# Shaping a nanobody against a DUF6572 protein

The starting design is a nanobody (VHH) that sets its three CDR loops against a mostly helical surface of a DUF6572 domain-containing protein from Actinomycetes.

Target sequence: MRFRRRETGQDFDPSKVDLVAESADGVVELVIVRDAPWTGAESELATFQQKVQTYVSFALDGQMGQQFPDAGGKPWAIVVASTEAAGEPDERTRFVLDALMERLPAHGGQLRVRTVSG

Starting nanobody: QVQLVESGGGLVRTGGSLRLSCAASGSISGILIAKWYRQAPGLQREWIATISFDGRTNYASSVEGRFTGSRENEETVYLYLNNLEPEDTAVYYCEVIDSDTLESYWGQGTQVTVSS

Predicted structure:
Amino acid sequence: MRFRRRETGQDFDPSKVDLVAESADGVVELVIVRDAPWTGAESELATFQQKVQTYVSFALDGQMGQQFPDAGGKPWAIVVASTEAAGEPDERTRFVLDALMERLPAHGGQLRVRTVSG
Amino acid sequence: QVQLVESGGGLVRTGGSLRLSCAASGSISGILIAKWYRQAPGLQREWIATISFDGRTNYASSVEGRFTGSRENEETVYLYLNNLEPEDTAVYYCEVIDSDTLESYWGQGTQVTVSS
């Protein structure tokens, strides 16, 4: 399993992919780490949407295959990995996640949400 | 309704240049990713260029160095075709992914013909 992540203590950067890993079943996982509570604030949602755009572009514009040659052309997923500190997504964020679950399969992607030890 | 239109094709001599346009309108809110393809008679459609939302570009080896993609704005991208050769003769297509809905749209294509 291969990882690329930002350093602890760095600001959330919606223009970057935080982590890339491959699951045991061969799906390339593009991981968004959430380690603060979900608030549903408008600015937080806008930043999250920008992060999603960055990840979709990474998966589909050739970057994934260039940076990780073994990943090219494979099925991929955006994974929202919430720590215990983040808790459950608020209702507004959940609406965005539901929309992504509906739209990503057309592009060979999927949305996964998981809890991780923080 | 037509939501994505390619234009700029035409007849040009070997060594010539053209600029192709891919313009989104209507319900397309913006271009997240634009991809250019071409299809010559009797051949399979070939990916040739990708233009990302932030202006980054990637090219197929067959056109790298001769073709240049650029983003004009959120609704329009270009493909500059330079040093054209007869083997570049094809219908050129643009596919875009909508930045908000992630829906894919295809244009109808624009013909490029390169004469000797």

Numbering runs sequentially along each chain, with no antibody scheme, and residues belong to the nanobody unless marked as the target's.

In CDR1, Leu32 and Ile33 rest on the target helix spanning Gln53 to Leu60. CDR2 gathers Thr50, Ser52, Arg56 and Asn58 around target Asp61. In CDR3, Ile97 and Leu102 meet target His107, while Glu103 pairs with target Arg103. All structures and binding changes here are computed predictions, not laboratory observations.

## 1. I33R and N58H

What happens to affinity when I33R and N58H are introduced? Predicted affinity falls sharply. Originally, Ile33 lies against target Ser57 and Leu60, and Asn58 hydrogen-bonds to the target's Gln66 and Asp61 backbone. The candidate has no reliable pose, and neither mutation can be blamed alone.

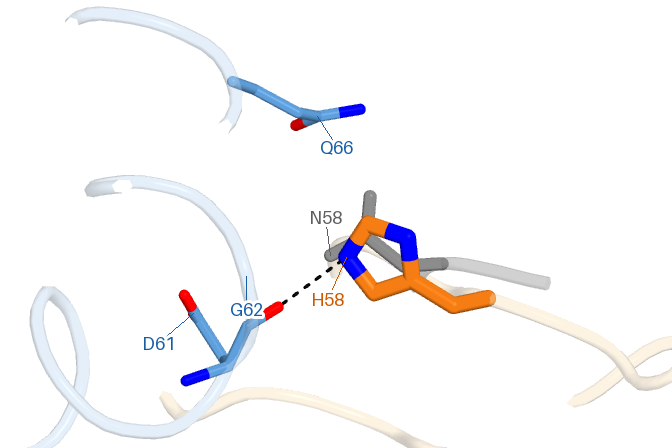
N58H near target Asp61, Gly62 and Gln66, with the old side chain gray, the new one orange and target residues blue. Here and below, any dashes link polar atoms that lie close in one sampled model; the text counts only contacts that most of the models share.

## 2. L32H, I33N and R56Q

Is binding enhanced by L32H, I33N and R56Q? No, modelled binding is greatly diminished, and the pose is uncertain. Hydrophobic residues covering target Val56 and Leu60 turn polar, and Arg56 gives up the charge behind its salt bridge to target Asp61. Either change could be costly.

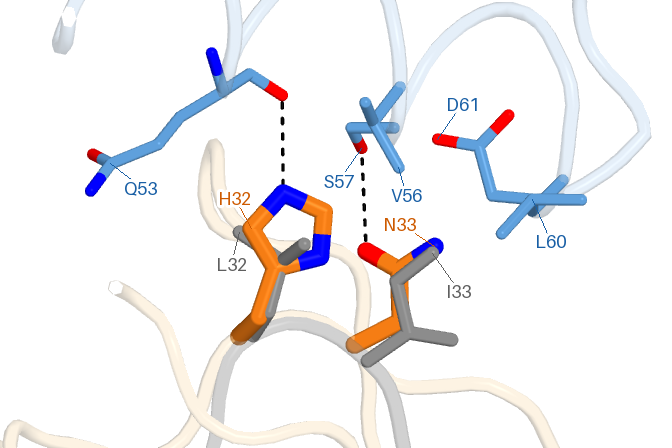
L32H and I33N beside target Gln53, Val56, Ser57 and Leu60.

## 3. L102D

Is L102D an improvement or a regression over the current lead? A large regression in predicted binding. Leu102 touches target Val56 and forms a backbone hydrogen bond with target His107. Aspartate yields no convincing placement, plausibly because a charge beside valine loses water without compensation.

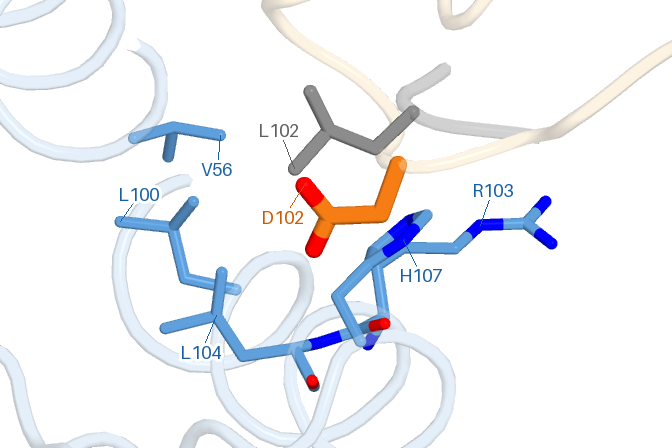
L102D laid onto the earlier design's pose, near target Val56, Leu100, Arg103 and His107.

## 4. F53M

Does F53M help or harm binding? It helps, by prediction, and this candidate becomes the current lead. Phe53 presses on target Thr54 and Ser57, whereas Met53 only grazes target Gln53 and Ser57. A flexible chain may be easier to accommodate, but the contacts alone do not explain the gain.

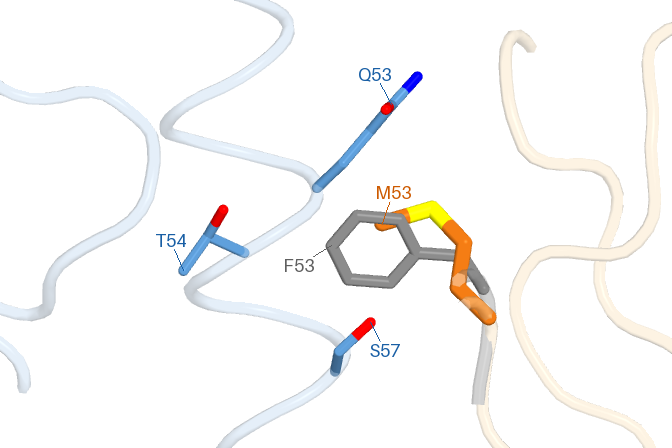
F53M beside target Gln53, Thr54 and Ser57.

## 5. L32Y, I33D and N58L

How does affinity respond to L32Y, I33D and N58L? Computed affinity drops steeply, with no dependable pose. Aspartate replaces the isoleucine on target Leu60, tyrosine adds bulk near target Val56, and leucine lacks Asn58's hydrogen-bonding amide. Any of these might contribute.

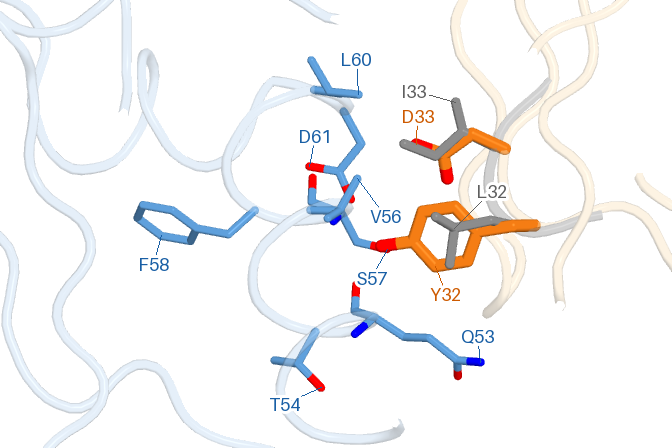
L32Y and I33D laid onto the earlier design's pose, near target Gln53, Val56, Leu60 and Asp61.

## 6. S52A, N58D and I97V

Do S52A, N58D and I97V strengthen binding? No, it is predicted to be much weaker, and the placement is unresolved. Ser52 and Asn58 both hydrogen-bond to target Asp61 in the lead, so removing a hydroxyl and adding an acid may be unfavorable. Valine also shortens the side chain meeting target His107.

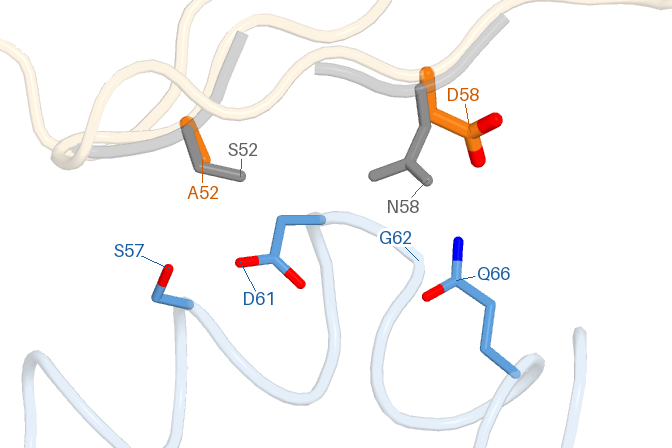
N58D and S52A around target Ser57, Asp61 and Gln66.

## 7. L32I and N58S

Are L32I and N58S a step forward or back? A long step back in modelled binding. Ile32 keeps target Gln53 but trades target Val56 for Ser57. Ser58 merely brushes target Asp61, without asparagine's hydrogen bonds. Altered branching and shorter reach may both matter.

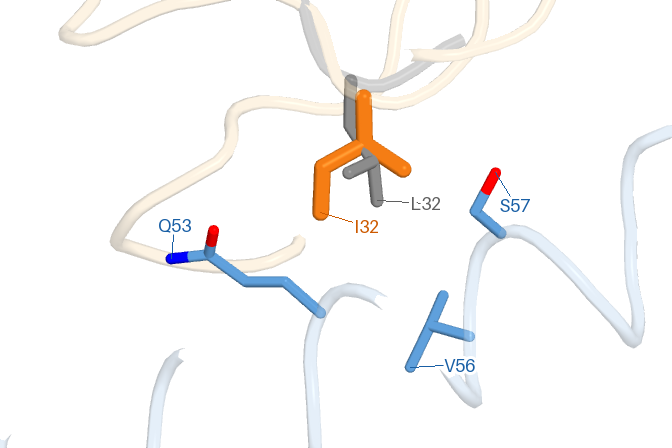
L32I against target Gln53, Val56 and Ser57.

## 8. L32F, N58D and S104Y

Do L32F, N58D and S104Y help or harm? They harm predicted binding. Phe32 adds contact with target Ser57, and Tyr104 leans on and hydrogen-bonds to target His107, which serine hardly reached. Asp58 still bonds to target Gln66 but not the Asp61 backbone, and Ser99 loses its backbone bond to target Gln53. The losses may outweigh the additions.

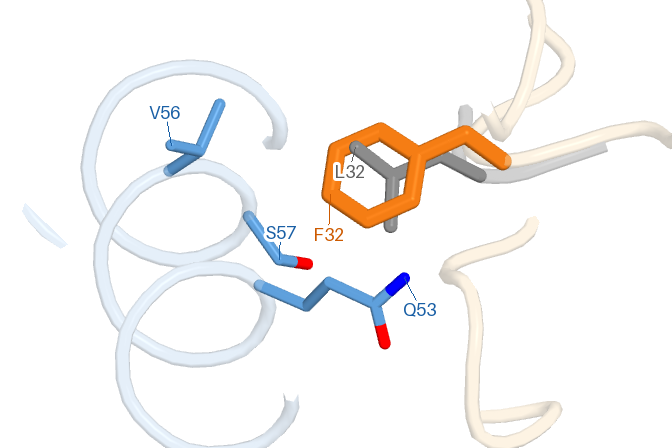
L32F against target Gln53, Val56 and Ser57.

## 9. I33Y, S52I and S99T

What do I33Y, S52I and S99T do to affinity? Expected affinity falls heavily, and no trustworthy pose emerges. Each enlarges a residue already touching the target, at its Leu60, Asp61 and Gln53 respectively, so crowding is a plausible cause.

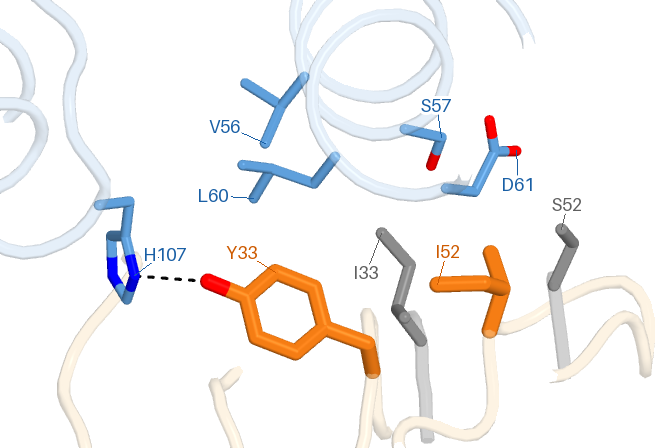
I33Y and S52I near target Val56, Ser57, Leu60 and Asp61.

## 10. M53H and I97N

Is binding enhanced by M53H with I97N? No, computed binding is severely diminished. His53 gains packing on target Gln53 and a backbone hydrogen bond with target Ser57, but Asn97 scarcely reaches target His107. Despite some new contacts elsewhere, Asn58 loses its bond to target Asp61, and Leu102 and Glu103 stop packing against target Arg103.

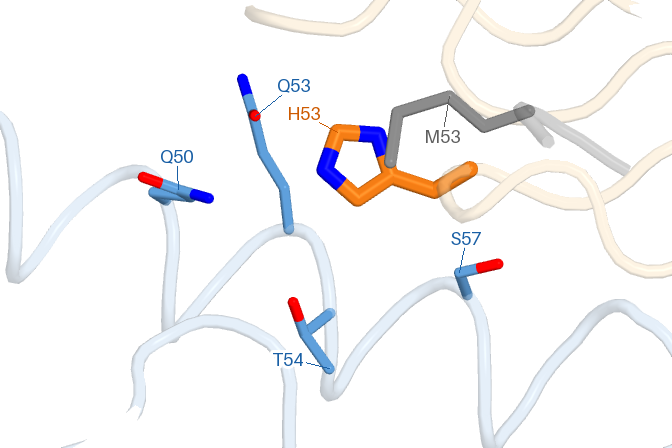
M53H beside target Gln50, Gln53, Thr54 and Ser57.

## 11. L32F and L102F

Do L32F and L102F improve on the current lead or fall behind it? They fall behind in predicted binding. Phe32 adds target Ser57, while Phe102 gains target Val52, Gln53 and Leu100 but leaves target Arg103. Broader contact need not mean better fit, though which ring is responsible remains open.

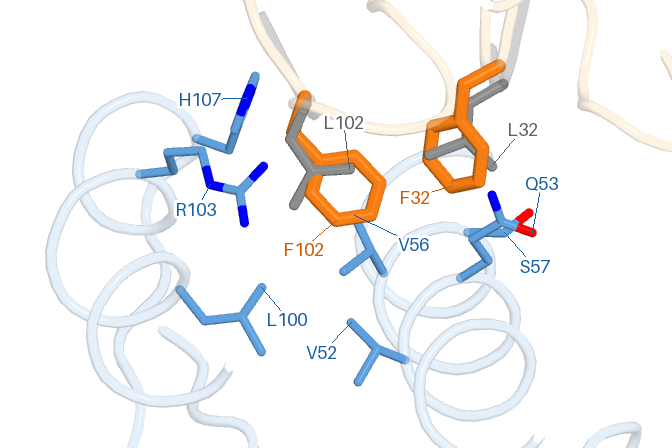
L102F and L32F among target Val52, Gln53, Val56, Leu100 and Arg103.

## 12. T50F

Does T50F help or hurt? It badly hurts modelled binding. Thr50 sits against target Asp61, and the phenylalanine candidate cannot be placed with confidence. The ring is probably too large for this spot.

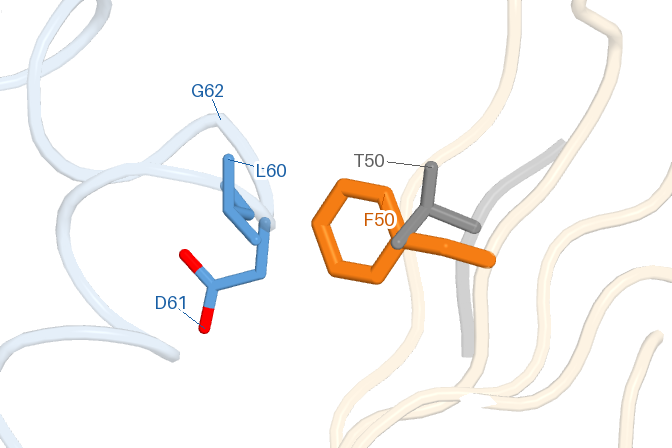
T50F near target Leu60, Asp61 and Gly62.

## 13. I33V and S99R

Where does affinity go with I33V and S99R? Predicted affinity holds roughly steady, and the lead is unchanged. Val33 keeps target Ser57 but loses Leu60, Arg99 packs against target Gln53 in place of a backbone hydrogen bond, and Asn58 releases the target's Asp61 backbone. The new packing may offset these losses.

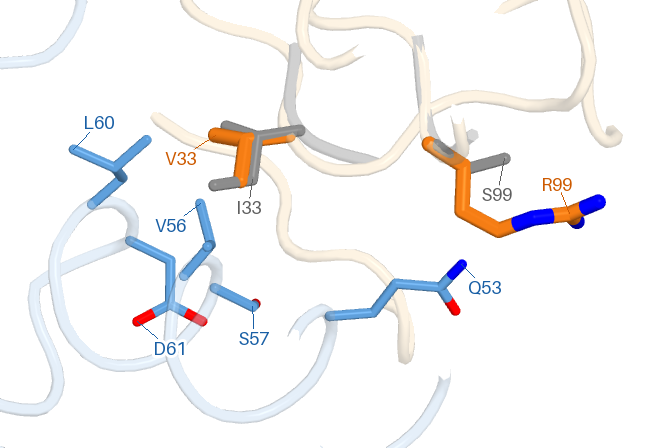
I33V and S99R near target Gln53, Ser57 and Leu60.

## 14. T50G

Is binding stronger with T50G? No, it is computed to be far weaker. Gly50 makes no lasting contact where threonine met target Asp61, and Ser52 loses its hydrogen bond to that aspartate. Taken with T50F, this suggests that position 50 needs a side chain of modest size.

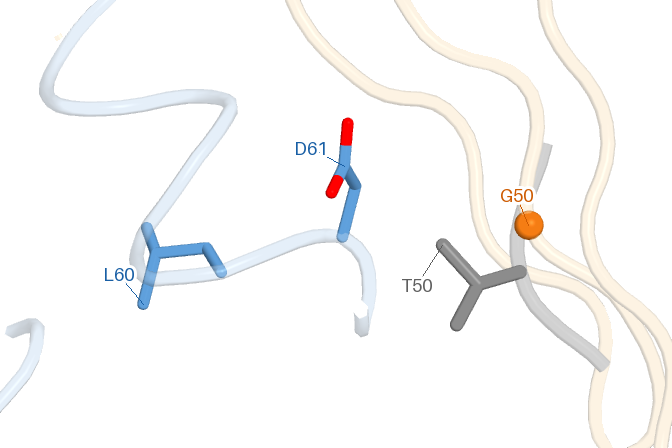
T50G beside target Leu60 and Asp61.

## 15. I97N

Is I97N alone an improvement or a regression? A regression in predicted binding. Close contact with target His107 fades, and Leu102 and Glu103 again lose packing on target Arg103, although Arg56 gains a hydrogen bond to target Gln66. The histidine ring seems to prefer a hydrophobic partner. The larger loss in candidate 10 suggests that M53H adds its own cost there.

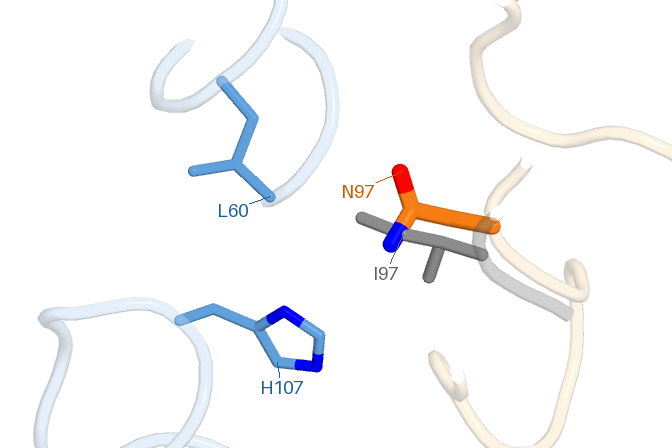
I97N near target Leu60 and His107.

## 16. E103D

Does E103D help or harm? Neither, really: modelled binding is about level, and the lead keeps Glu103. The shorter aspartate loses the salt bridge and packing with target Arg103, and Leu102 also slips off that arginine. The bridge may be worth little, as is common when water competes for the charges.

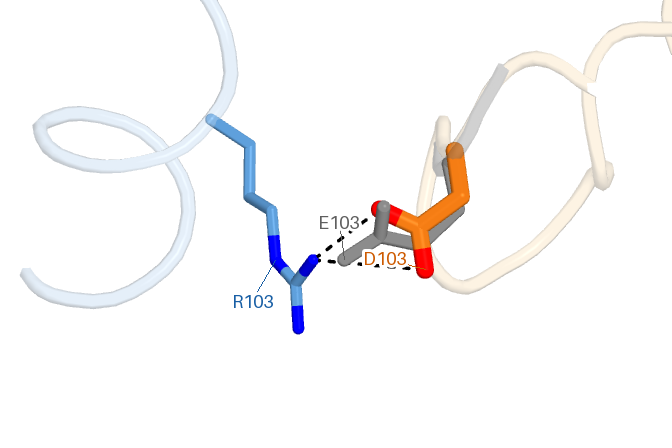
E103D beside target Arg103.

## 17. S52G and T101S

What happens to affinity with S52G and T101S? Predicted affinity rises, and both join F53M in the current lead. Gly52 gives up serine's hydrogen bond to target Asp61, and Asn58 loses its bond to that residue too. However, Ile33 now reaches target Val56, and Met53 forms a backbone hydrogen bond with target Ser57. Ser101, like threonine, only skims target Arg103. Glycine may let CDR2 settle differently, but neither mutation is tested alone.

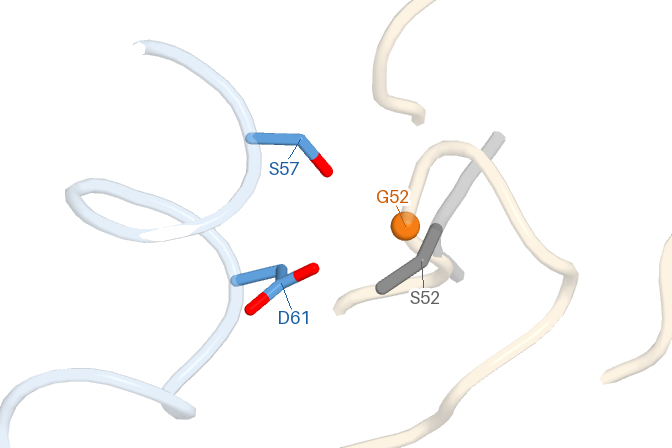
S52G near target Ser57 and Asp61.

## 18. I33V, D100G and L102Y

Is binding enhanced by I33V, D100G and L102Y? Yes, computed binding is enhanced, and all three enter the current lead. Tyr102 keeps leucine's contact with target Arg103 and backbone bond to target His107, while spreading over target Gln53, Val56 and Leu100. Val33 leaves target Val56 but holds Ser57 and Leu60, and Gly100 drops a faint contact with target Gln53. Tyrosine's ring and polar tip plausibly suit this mixed surface, though the gain belongs to the combination.

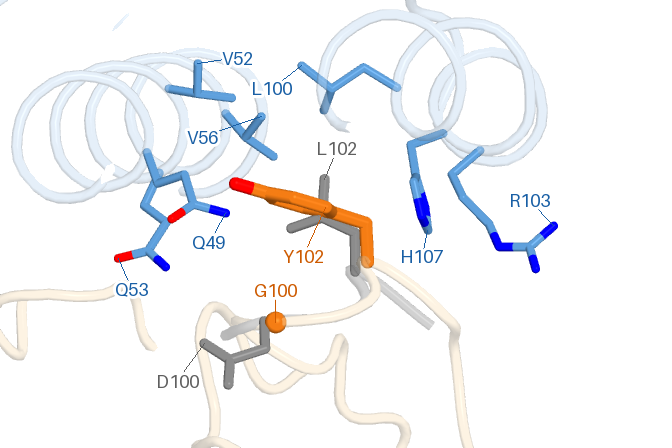
L102Y and D100G near target Gln53, Val56, Leu100, Arg103 and His107.

## 19. Y102E

Is Y102E an advance or a setback? A major setback for predicted binding, so Tyr102 stays. Glutamate forms a salt bridge with target Arg103 and still meets target Leu100 and His107, but abandons target Gln53 and Val56. Together with L102D, this suggests that an acid cannot replace nonpolar packing here.

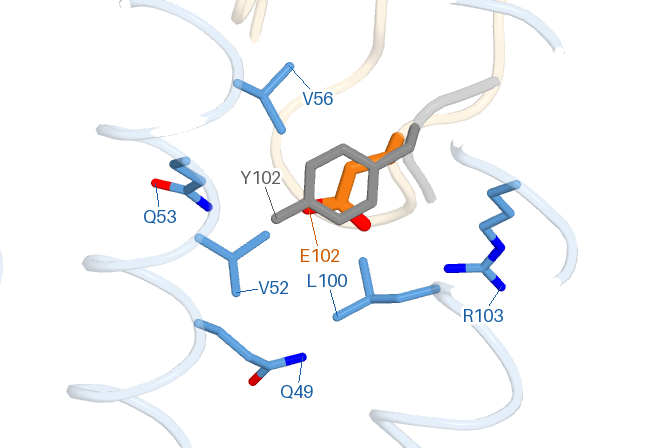
Y102E among target Gln53, Val56, Leu100 and Arg103.

## The resulting design

The best design is candidate 18, carrying I33V, S52G, F53M, D100G, T101S and L102Y. It is predicted to bind far better than the start, with a confidently modelled interface.

Final nanobody: QVQLVESGGGLVRTGGSLRLSCAASGSISGILVAKWYRQAPGLQREWIATIGMDGRTNYASSVEGRFTGSRENEETVYLYLNNLEPEDTAVYYCEVIDSGSYESYWGQGTQVTVSS

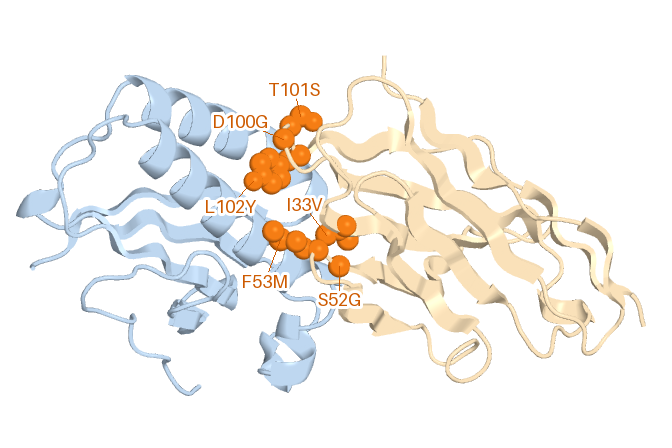
The whole final complex, with the target pale blue, the nanobody pale orange and side chains that differ from the start as orange spheres.

## What this target wants

The predictions favor nonpolar coverage of the target's Gln53, Val56, Ser57 and Leu60. In CDR1, that means Leu32 and a compact valine or isoleucine at 33. In CDR3, they favor hydrophobic Ile97 against target His107 and a sizeable uncharged residue at 102, where the best design has tyrosine. Backbone hydrogen bonds from Ser99 and Tyr102 accompany this packing, while the Glu103 salt bridge appears dispensable.

In CDR2, they favor modestly sized Thr50 against target Asp61, flexible Met53, and Gly52, which is tested only alongside Ser101. Arg56 and Asn58 end up resting on target Gln63 and Gly62 without their original polar bonds. Asp54 lies near the like-charged target Asp61, a possible liability left untested.

The predictions argue against acids at 102, asparagine at 97, and either a large ring or glycine at 50. Polar, charged or bulky replacements at 32 and 33, and replacements of Asn58, also look unfavorable, though that evidence comes only from combined mutations.